# Side-chain swaps in a minibinder against molybdopterin synthase

The target is the catalytic subunit of bacterial molybdopterin synthase, an enzyme of molybdenum cofactor biosynthesis.

Target sequence: MKSVLPSTPIVTLKPKIEDSFAITFAPLSLEEIHALADDSANGAVVVMSGMVRNQTDGKPVVSLEYQAYEPMALRVFYQIAADIRSAWPAVNRVVIHHRIGRLQVGQISVLVAIGCPHRSEAFAACRYAIDTLKHNAPIWKKEHWQDGSSTWVSIGACEQSGQNC

Starting binder sequence: QSKSMRQFERLLKRYMRLEKKVFELEEEPDEDKEDEAEEEIDELEEDIREFKRKNPGFKKLAKRLMKVTKMLKGYLEEIRQ

Predicted structure:
Amino acid sequence: MKSVLPSTPIVTLKPKIEDSFAITFAPLSLEEIHALADDSANGAVVVMSGMVRNQTDGKPVVSLEYQAYEPMALRVFYQIAADIRSAWPAVNRVVIHHRIGRLQVGQISVLVAIGCPHRSEAFAACRYAIDTLKHNAPIWKKEHWQDGSSTWVSIGACEQSGQNC
Amino acid sequence: QSKSMRQFERLLKRYMRLEKKVFELEEEPDEDKEDEAEEEIDELEEDIREFKRKNPGFKKLAKRLMKVTKMLKGYLEEIRQ
């Protein structure tokens, strides 16, 4: 898997006041995430919702467990937002909330929302955010199977489509 | 749990402990502890490479762990400047 190193030192990054980033044990809310990305200047808010599915490769999944060290994960989110603004300067809201702990099928594991005056940049930035998060964020997923076994699984988007995502 | 899964979990726990160490060093710099952390990161990288070679079924997980371990080394280098 190819790694994209940040162009701005991650240690010195601070979140912008208009952005919102979270690693939380609490359930995620679509209404809340949309509101955090909304602004009178935004003609577009694009939201991507990552959901716990009932199977992986045909094998029934009972539940998922996500683990992360919050400060490290947040630094990666800050870098994603910085990269987004470098690529799409009109984006004015970047929201990334990831749930950790044990989740059941149908629950939301991650919400990404991008607020922007125009939809084209919002779609592009949202796609970049979720793909980059799945490649670079140190967030770990353990699947619990119907047969009582469990295994760690990769959450990277490139693994679903090969190395050239 | 399989033997390979337990080995992966031990590597992941080592990585997570190093995350905490590096962030503690950001708050309270200490050159000796920075040297120690760098050595521990290098050792972890070698152990991840060996784990990947011995465990083809964990290739994707091992590559991911290597990626974030290298990112953590980069953070430590930025702290040390």

The site spans target residues P9–V11, Q67–V76, K134–K142 and S150–Q160. The 81-residue binder faces it with helices 1 and 3. All structures are modeled, and every statement about binding is a prediction drawn from those models, not a measurement. Each swap is made in the binder, and each variant is compared with the parent sequence, the best design up to that point.

## Helices 1 and 3 along the site

The variant combining E9->K, F23->W and E26->I is predicted to impair binding. Binder E9 forms a salt bridge with target K142 and a hydrogen bond to target W152, whereas lysine finds no lasting partner. I26 still touches target V11 but gives up the salt bridge to target R75. W23 keeps the phenylalanine's contacts with target Y69, P71 and M72 and also reaches R75. The lost charge pairs are a plausible cause, though no swap is isolated.

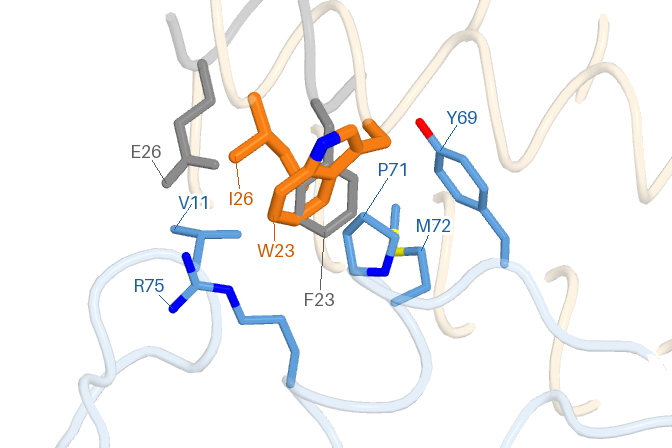
F23->W and E26->I near target V11, Y69, P71, M72 and R75, with old side chains in gray, new ones in orange and target residues in blue. In every panel, a dashed line is a polar contact in that particular model; the text goes by what most predictions agree on, which may be fewer bonds.

R64->Y, in helix 3, is predicted to be severely damaging. The arginine hydrogen-bonds to the backbone of target K134 and A137 and lies against W140, while the variant cannot be placed reliably on the target. A rigid, neutral ring is probably a poor substitute for a flexible cation that can reach backbone carbonyls.

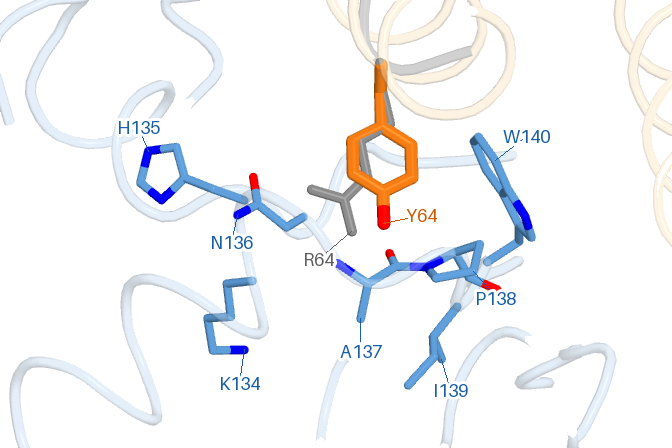
R64->Y laid onto the parent's pose, beside target K134 through W140.

With M16->W, E19->R and E26->D, the binder is far less likely to bind, by the model, and has no dependable pose. In the parent, M16 touches target Q67, E19 lies against target Y69 and M72, and E26 pairs with target R75. Added bulk, a reversed charge or a shorter acid could each disturb this part of helix 1.

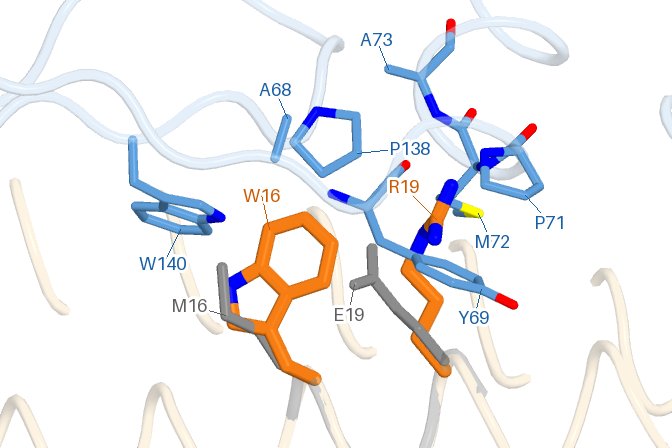
M16->W and E19->R laid onto the parent's pose, near target A68, Y69, M72 and P138.

K67->T is predicted to be tolerated. The lysine hydrogen-bonds to target N136, which the shorter threonine only grazes, and binder R64 also loses its bond to the backbone of target K134. The N136 bond therefore appears dispensable, and the parent is kept.

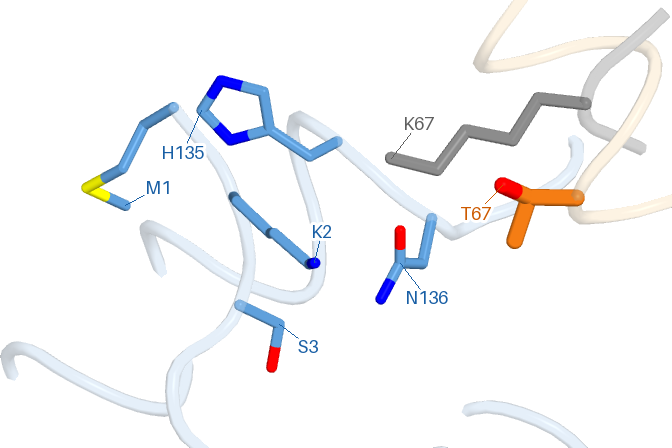
K67->T beside target H135 and N136.

L12->P is predicted to bind much worse. The leucine rests against target W140 and W152, and the proline variant yields no trustworthy complex. Proline offers less hydrophobic reach and cannot donate a backbone hydrogen bond, so it may also distort helix 1.

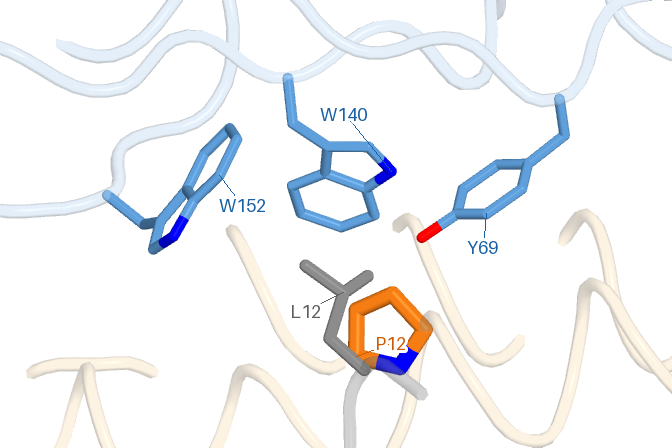
L12->P with target Y69, W140 and W152.

## The K134–W140 segment and its neighbors

R64->K is predicted to improve binding. Lysine keeps the arginine's hydrogen bonds to the backbone of target K134 and A137, stays against W140 and adds contact with H135. Elsewhere, binder Y75 gains a hydrogen bond to target R75. Given the tyrosine result, this position seems to suit a flexible cation, with a compact ammonium tip perhaps fitting the loop better than a broad guanidinium. This variant becomes the parent sequence.

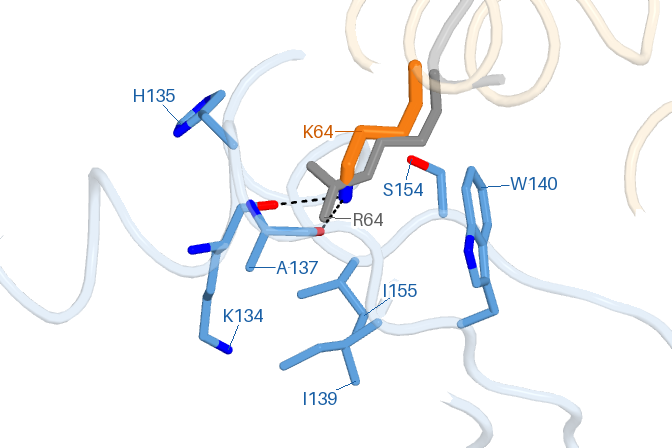
R64->K among target K134, H135, A137, I139 and W140.

Together, L12->I, F23->P and E78->I are predicted to impair binding severely, and the model settles on no clear pose. The swaps alter the leucine against target W140 and W152, the ring against target Y69, P71, M72 and R75, and a glutamate that only brushes target P9. Proline in helix 1 is an obvious suspect, but the branched isoleucine at position 12 may also contribute.

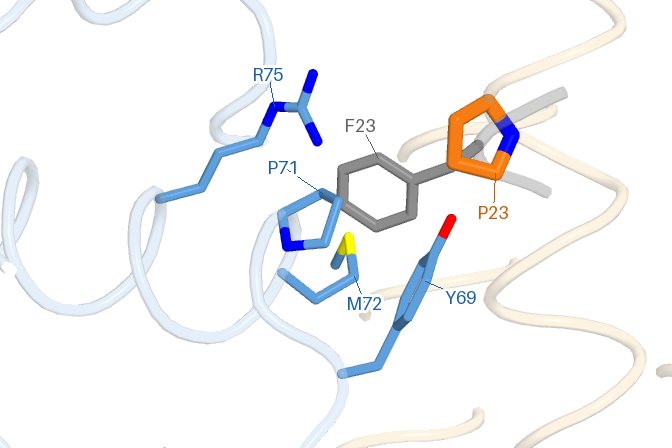
F23->P near target Y69, P71, M72 and R75.

The combination of L12->V, Y15->L and V68->W is predicted to be highly damaging, with no credible placement on the target. Valine shortens the side chain that reaches target W140 and W152, and leucine replaces a ring touching target P138. Tryptophan may overfill the space where binder V68 meets target P138 and W140. These effects cannot be separated.

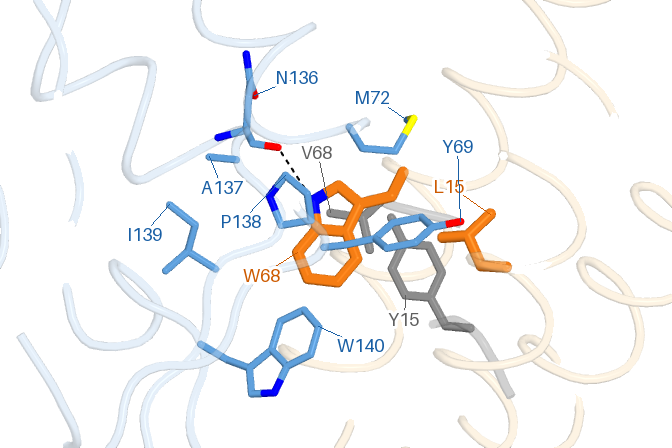
V68->W and Y15->L near target Y69, M72, P138 and W140.

E19->Q leaves predicted binding essentially unchanged. Glutamine lies against target Y69 and M72 just as glutamate does, suggesting that the contact depends on shape more than on negative charge. The swap is not carried forward.

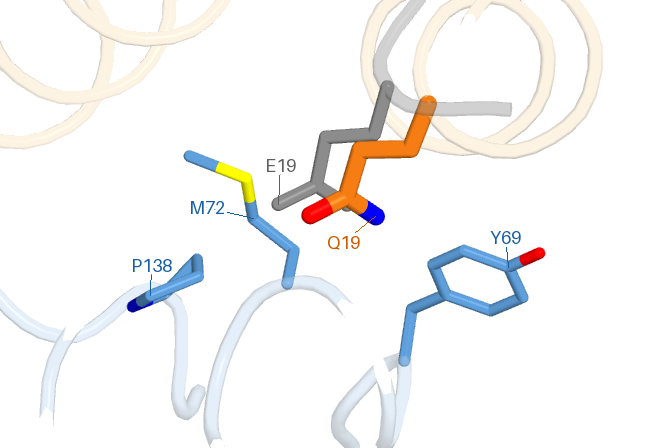
E19->Q with target Y69, M72 and P138.

For L12->N, the prediction is much worse binding. Asparagine loses the leucine's contact with target W152 and only skims W140. Binder K20 also leaves target Y69, while binder K60 gains contact with target E159. Asparagine is close to leucine in size, so the result suggests that the two tryptophans need a nonpolar partner.

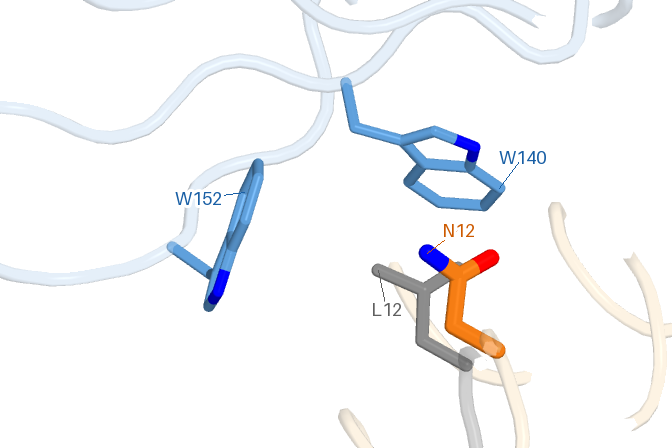
L12->N with target W140 and W152.

## The C terminus and the tryptophan face

Q81->L is predicted to be neutral. Neither side chain makes a sustained target contact from the binder's C terminus, so the added hydrophobicity has no evident use. The parent stands.

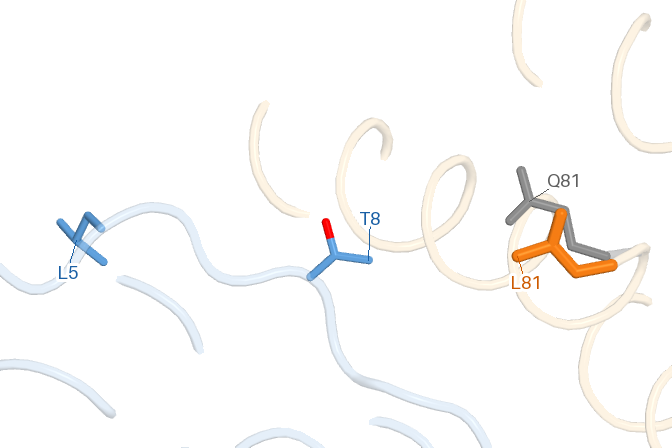
Q81->L with target L5 and T8.

A variant carrying E19->W, K60->Y and V68->W is predicted to bind far worse and has no reliable pose. Large rings replace E19 at target Y69 and M72, V68 at target P138 and W140, and K60, which hydrogen-bonds to the backbone of target A157. Crowding is a reasonable inference. V68->W recurs here, but again alongside other swaps, so its own cost is unknown.

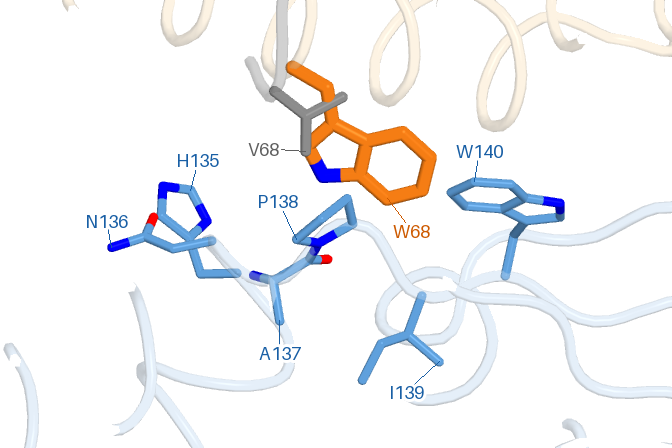
V68->W beside target H135 through W140.

F8->I is predicted to be tolerated. The phenylalanine touches target W152, whereas isoleucine makes no persistent contact. Binder M5 and L61 lose contact with target W152 and V153, respectively, but binder Y15 reaches target W140 and the backbone of binder K59 bonds to target E159. These shifts may offset one another, and the parent retains F8.

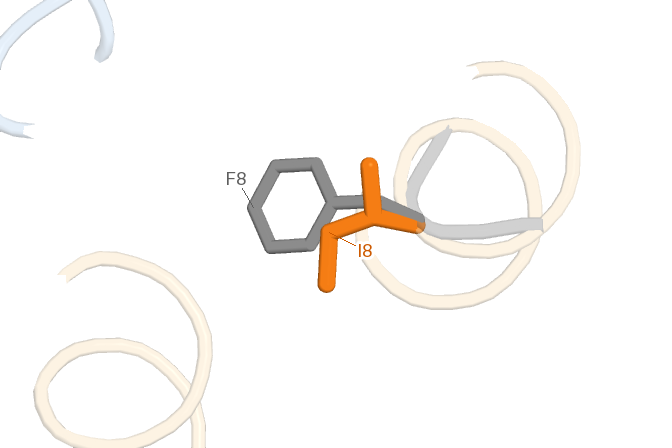
F8->I, with the old binder laid onto the new pose and no target residue near enough to draw.

Combining F8->Y, L12->Y and E26->I makes binding much less likely, by the model, and leaves the pose uncertain. Tyrosines bring polar hydroxyls to positions facing target W152, with extra bulk where L12 also meets W140. Isoleucine removes the salt bridge to target R75. The outcome fits the sensitivity of position 12 without proving it responsible.

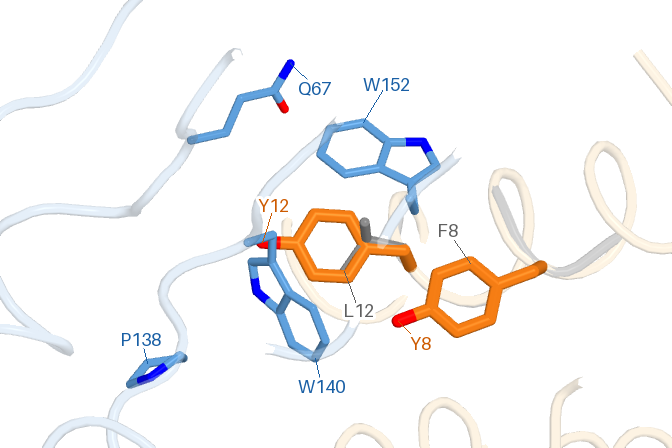
L12->Y and F8->Y laid onto the parent's pose, near target Q67, P138, W140 and W152.

L12->W, K60->H and K67->L are jointly predicted to be very damaging, and no well-defined complex emerges. The lysines they replace hydrogen-bond to the backbone of target A157 and to target N136. Since threonine is tolerated at position 67, the lost N136 bond is an unlikely explanation. A tryptophan crowding target W140 and W152 is more plausible, although histidine's effect is untested alone.

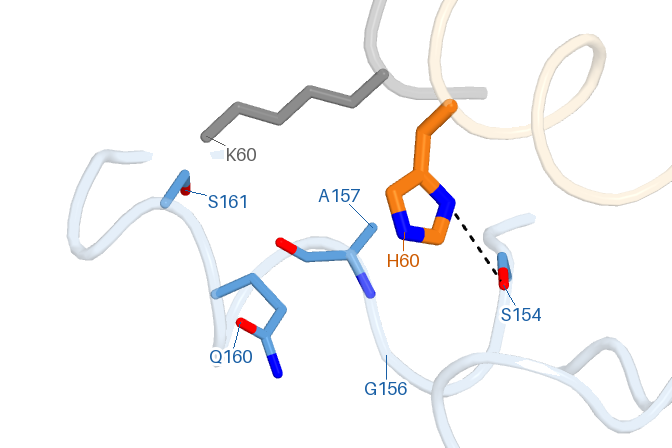
K60->H near target S154, G156, A157 and Q160.

## The N terminus and the edges of the site

M5->Q is predicted to be advantageous. Glutamine preserves the methionine's contacts with target T151 and W152 and adds a hydrogen bond to the W152 backbone. Binder E9 loses its own hydrogen bond to W152, and binder K60 gains contact with target E159. An amide of similar length probably helps by engaging the strand's backbone while still covering its surface. The variant takes over as the parent sequence.

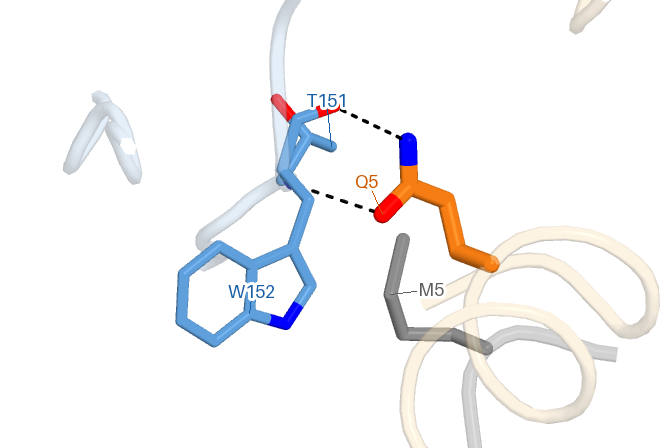
M5->Q against target T151 and W152.

K67->R makes no clear difference to predicted binding. Lysine bonds to target N136, while arginine turns to target H135 and hydrogen-bonds to both its side chain and its backbone. As with threonine, this position seems able to change its contacts at little cost or gain. K67 stays.

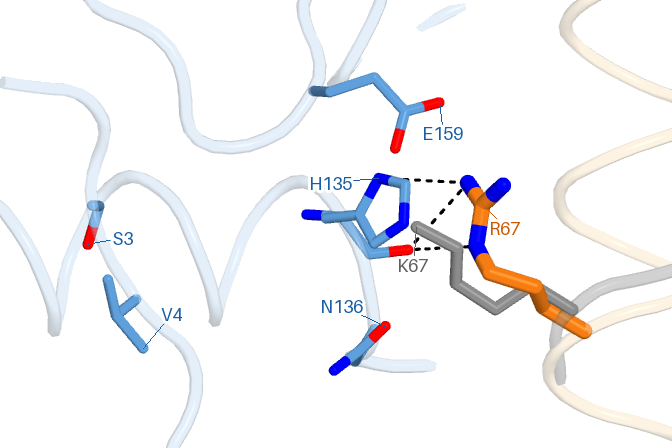
K67->R near target H135, N136 and E159.

With Q1->M, Y15->S and A37->V, the binder is predicted to bind better. M1 settles against target S150, where glutamine only grazes S150 and W152. Serine gives up the tyrosine's contact with target P138, and position 37, in helix 2, has no stable target contact before or after. Binder E9 regains its hydrogen bond to target W152, binder M16 shifts from target W140 to A68, and binder M71 reaches target V76. A subtle reseating may explain the gain, but no single swap can be credited. All three are kept.

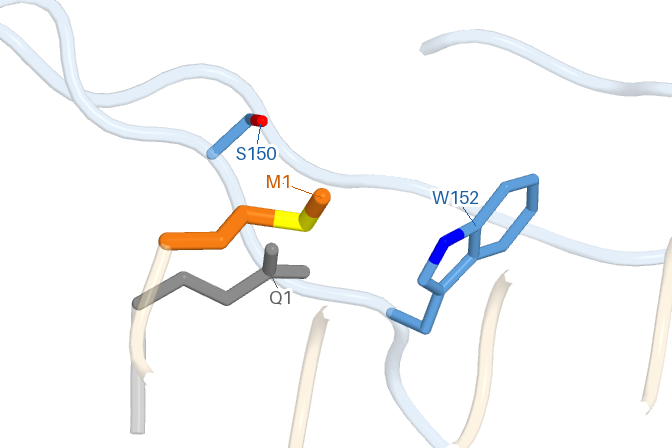
Q1->M beside target S150 and W152.

## The assembled interface

The best design overall carries Q1->M, M5->Q, Y15->S, A37->V and R64->K. It is predicted to bind far better than the starting binder, and its interface is modeled with confidence.

Final binder sequence: MSKSQRQFERLLKRSMRLEKKVFELEEEPDEDKEDEVEEEIDELEEDIREFKRKNPGFKKLAKKLMKVTKMLKGYLEEIRQ

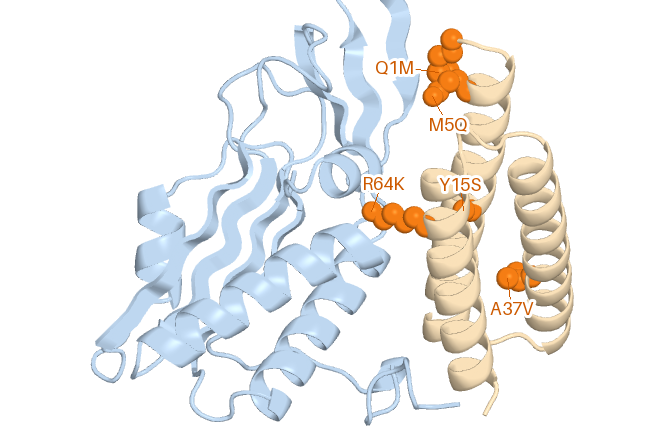
The whole final complex, with the target in pale blue, the binder in pale orange and side chains that differ from the start as orange spheres.

## What the target favors

The predictions favor nonpolar side chains of moderate size over target W140 and W152. Binder L12 is the clearest case: proline and asparagine are each very damaging alone, and every combination that replaces it also fares badly. Binder L61, L65 and V68 extend this hydrophobic surface, while F23, M71, L72 and Y75 cover the region around target M72, although their individual contributions are not isolated.

The modeled gains from single swaps both involve the target's backbone. Position 64 favors a flexible cation, lysine over arginine, which in the final design bonds to the backbone of target K134, A137 and I139. Position 5 favors glutamine, bonded to the backbone of target W152. The salt bridges from binder E9 to target K142 and from binder E26 to target R75 appear worth preserving, though that evidence comes only from combined swaps.

Positions 8, 19, 67 and 81 accept the single swaps tried, with no predicted benefit, and the ring at position 15 appears dispensable. The predictions disfavor proline in helix 1, a polar residue at position 12, tyrosine at position 64 and, less certainly, bulky rings at positions 12 and 68.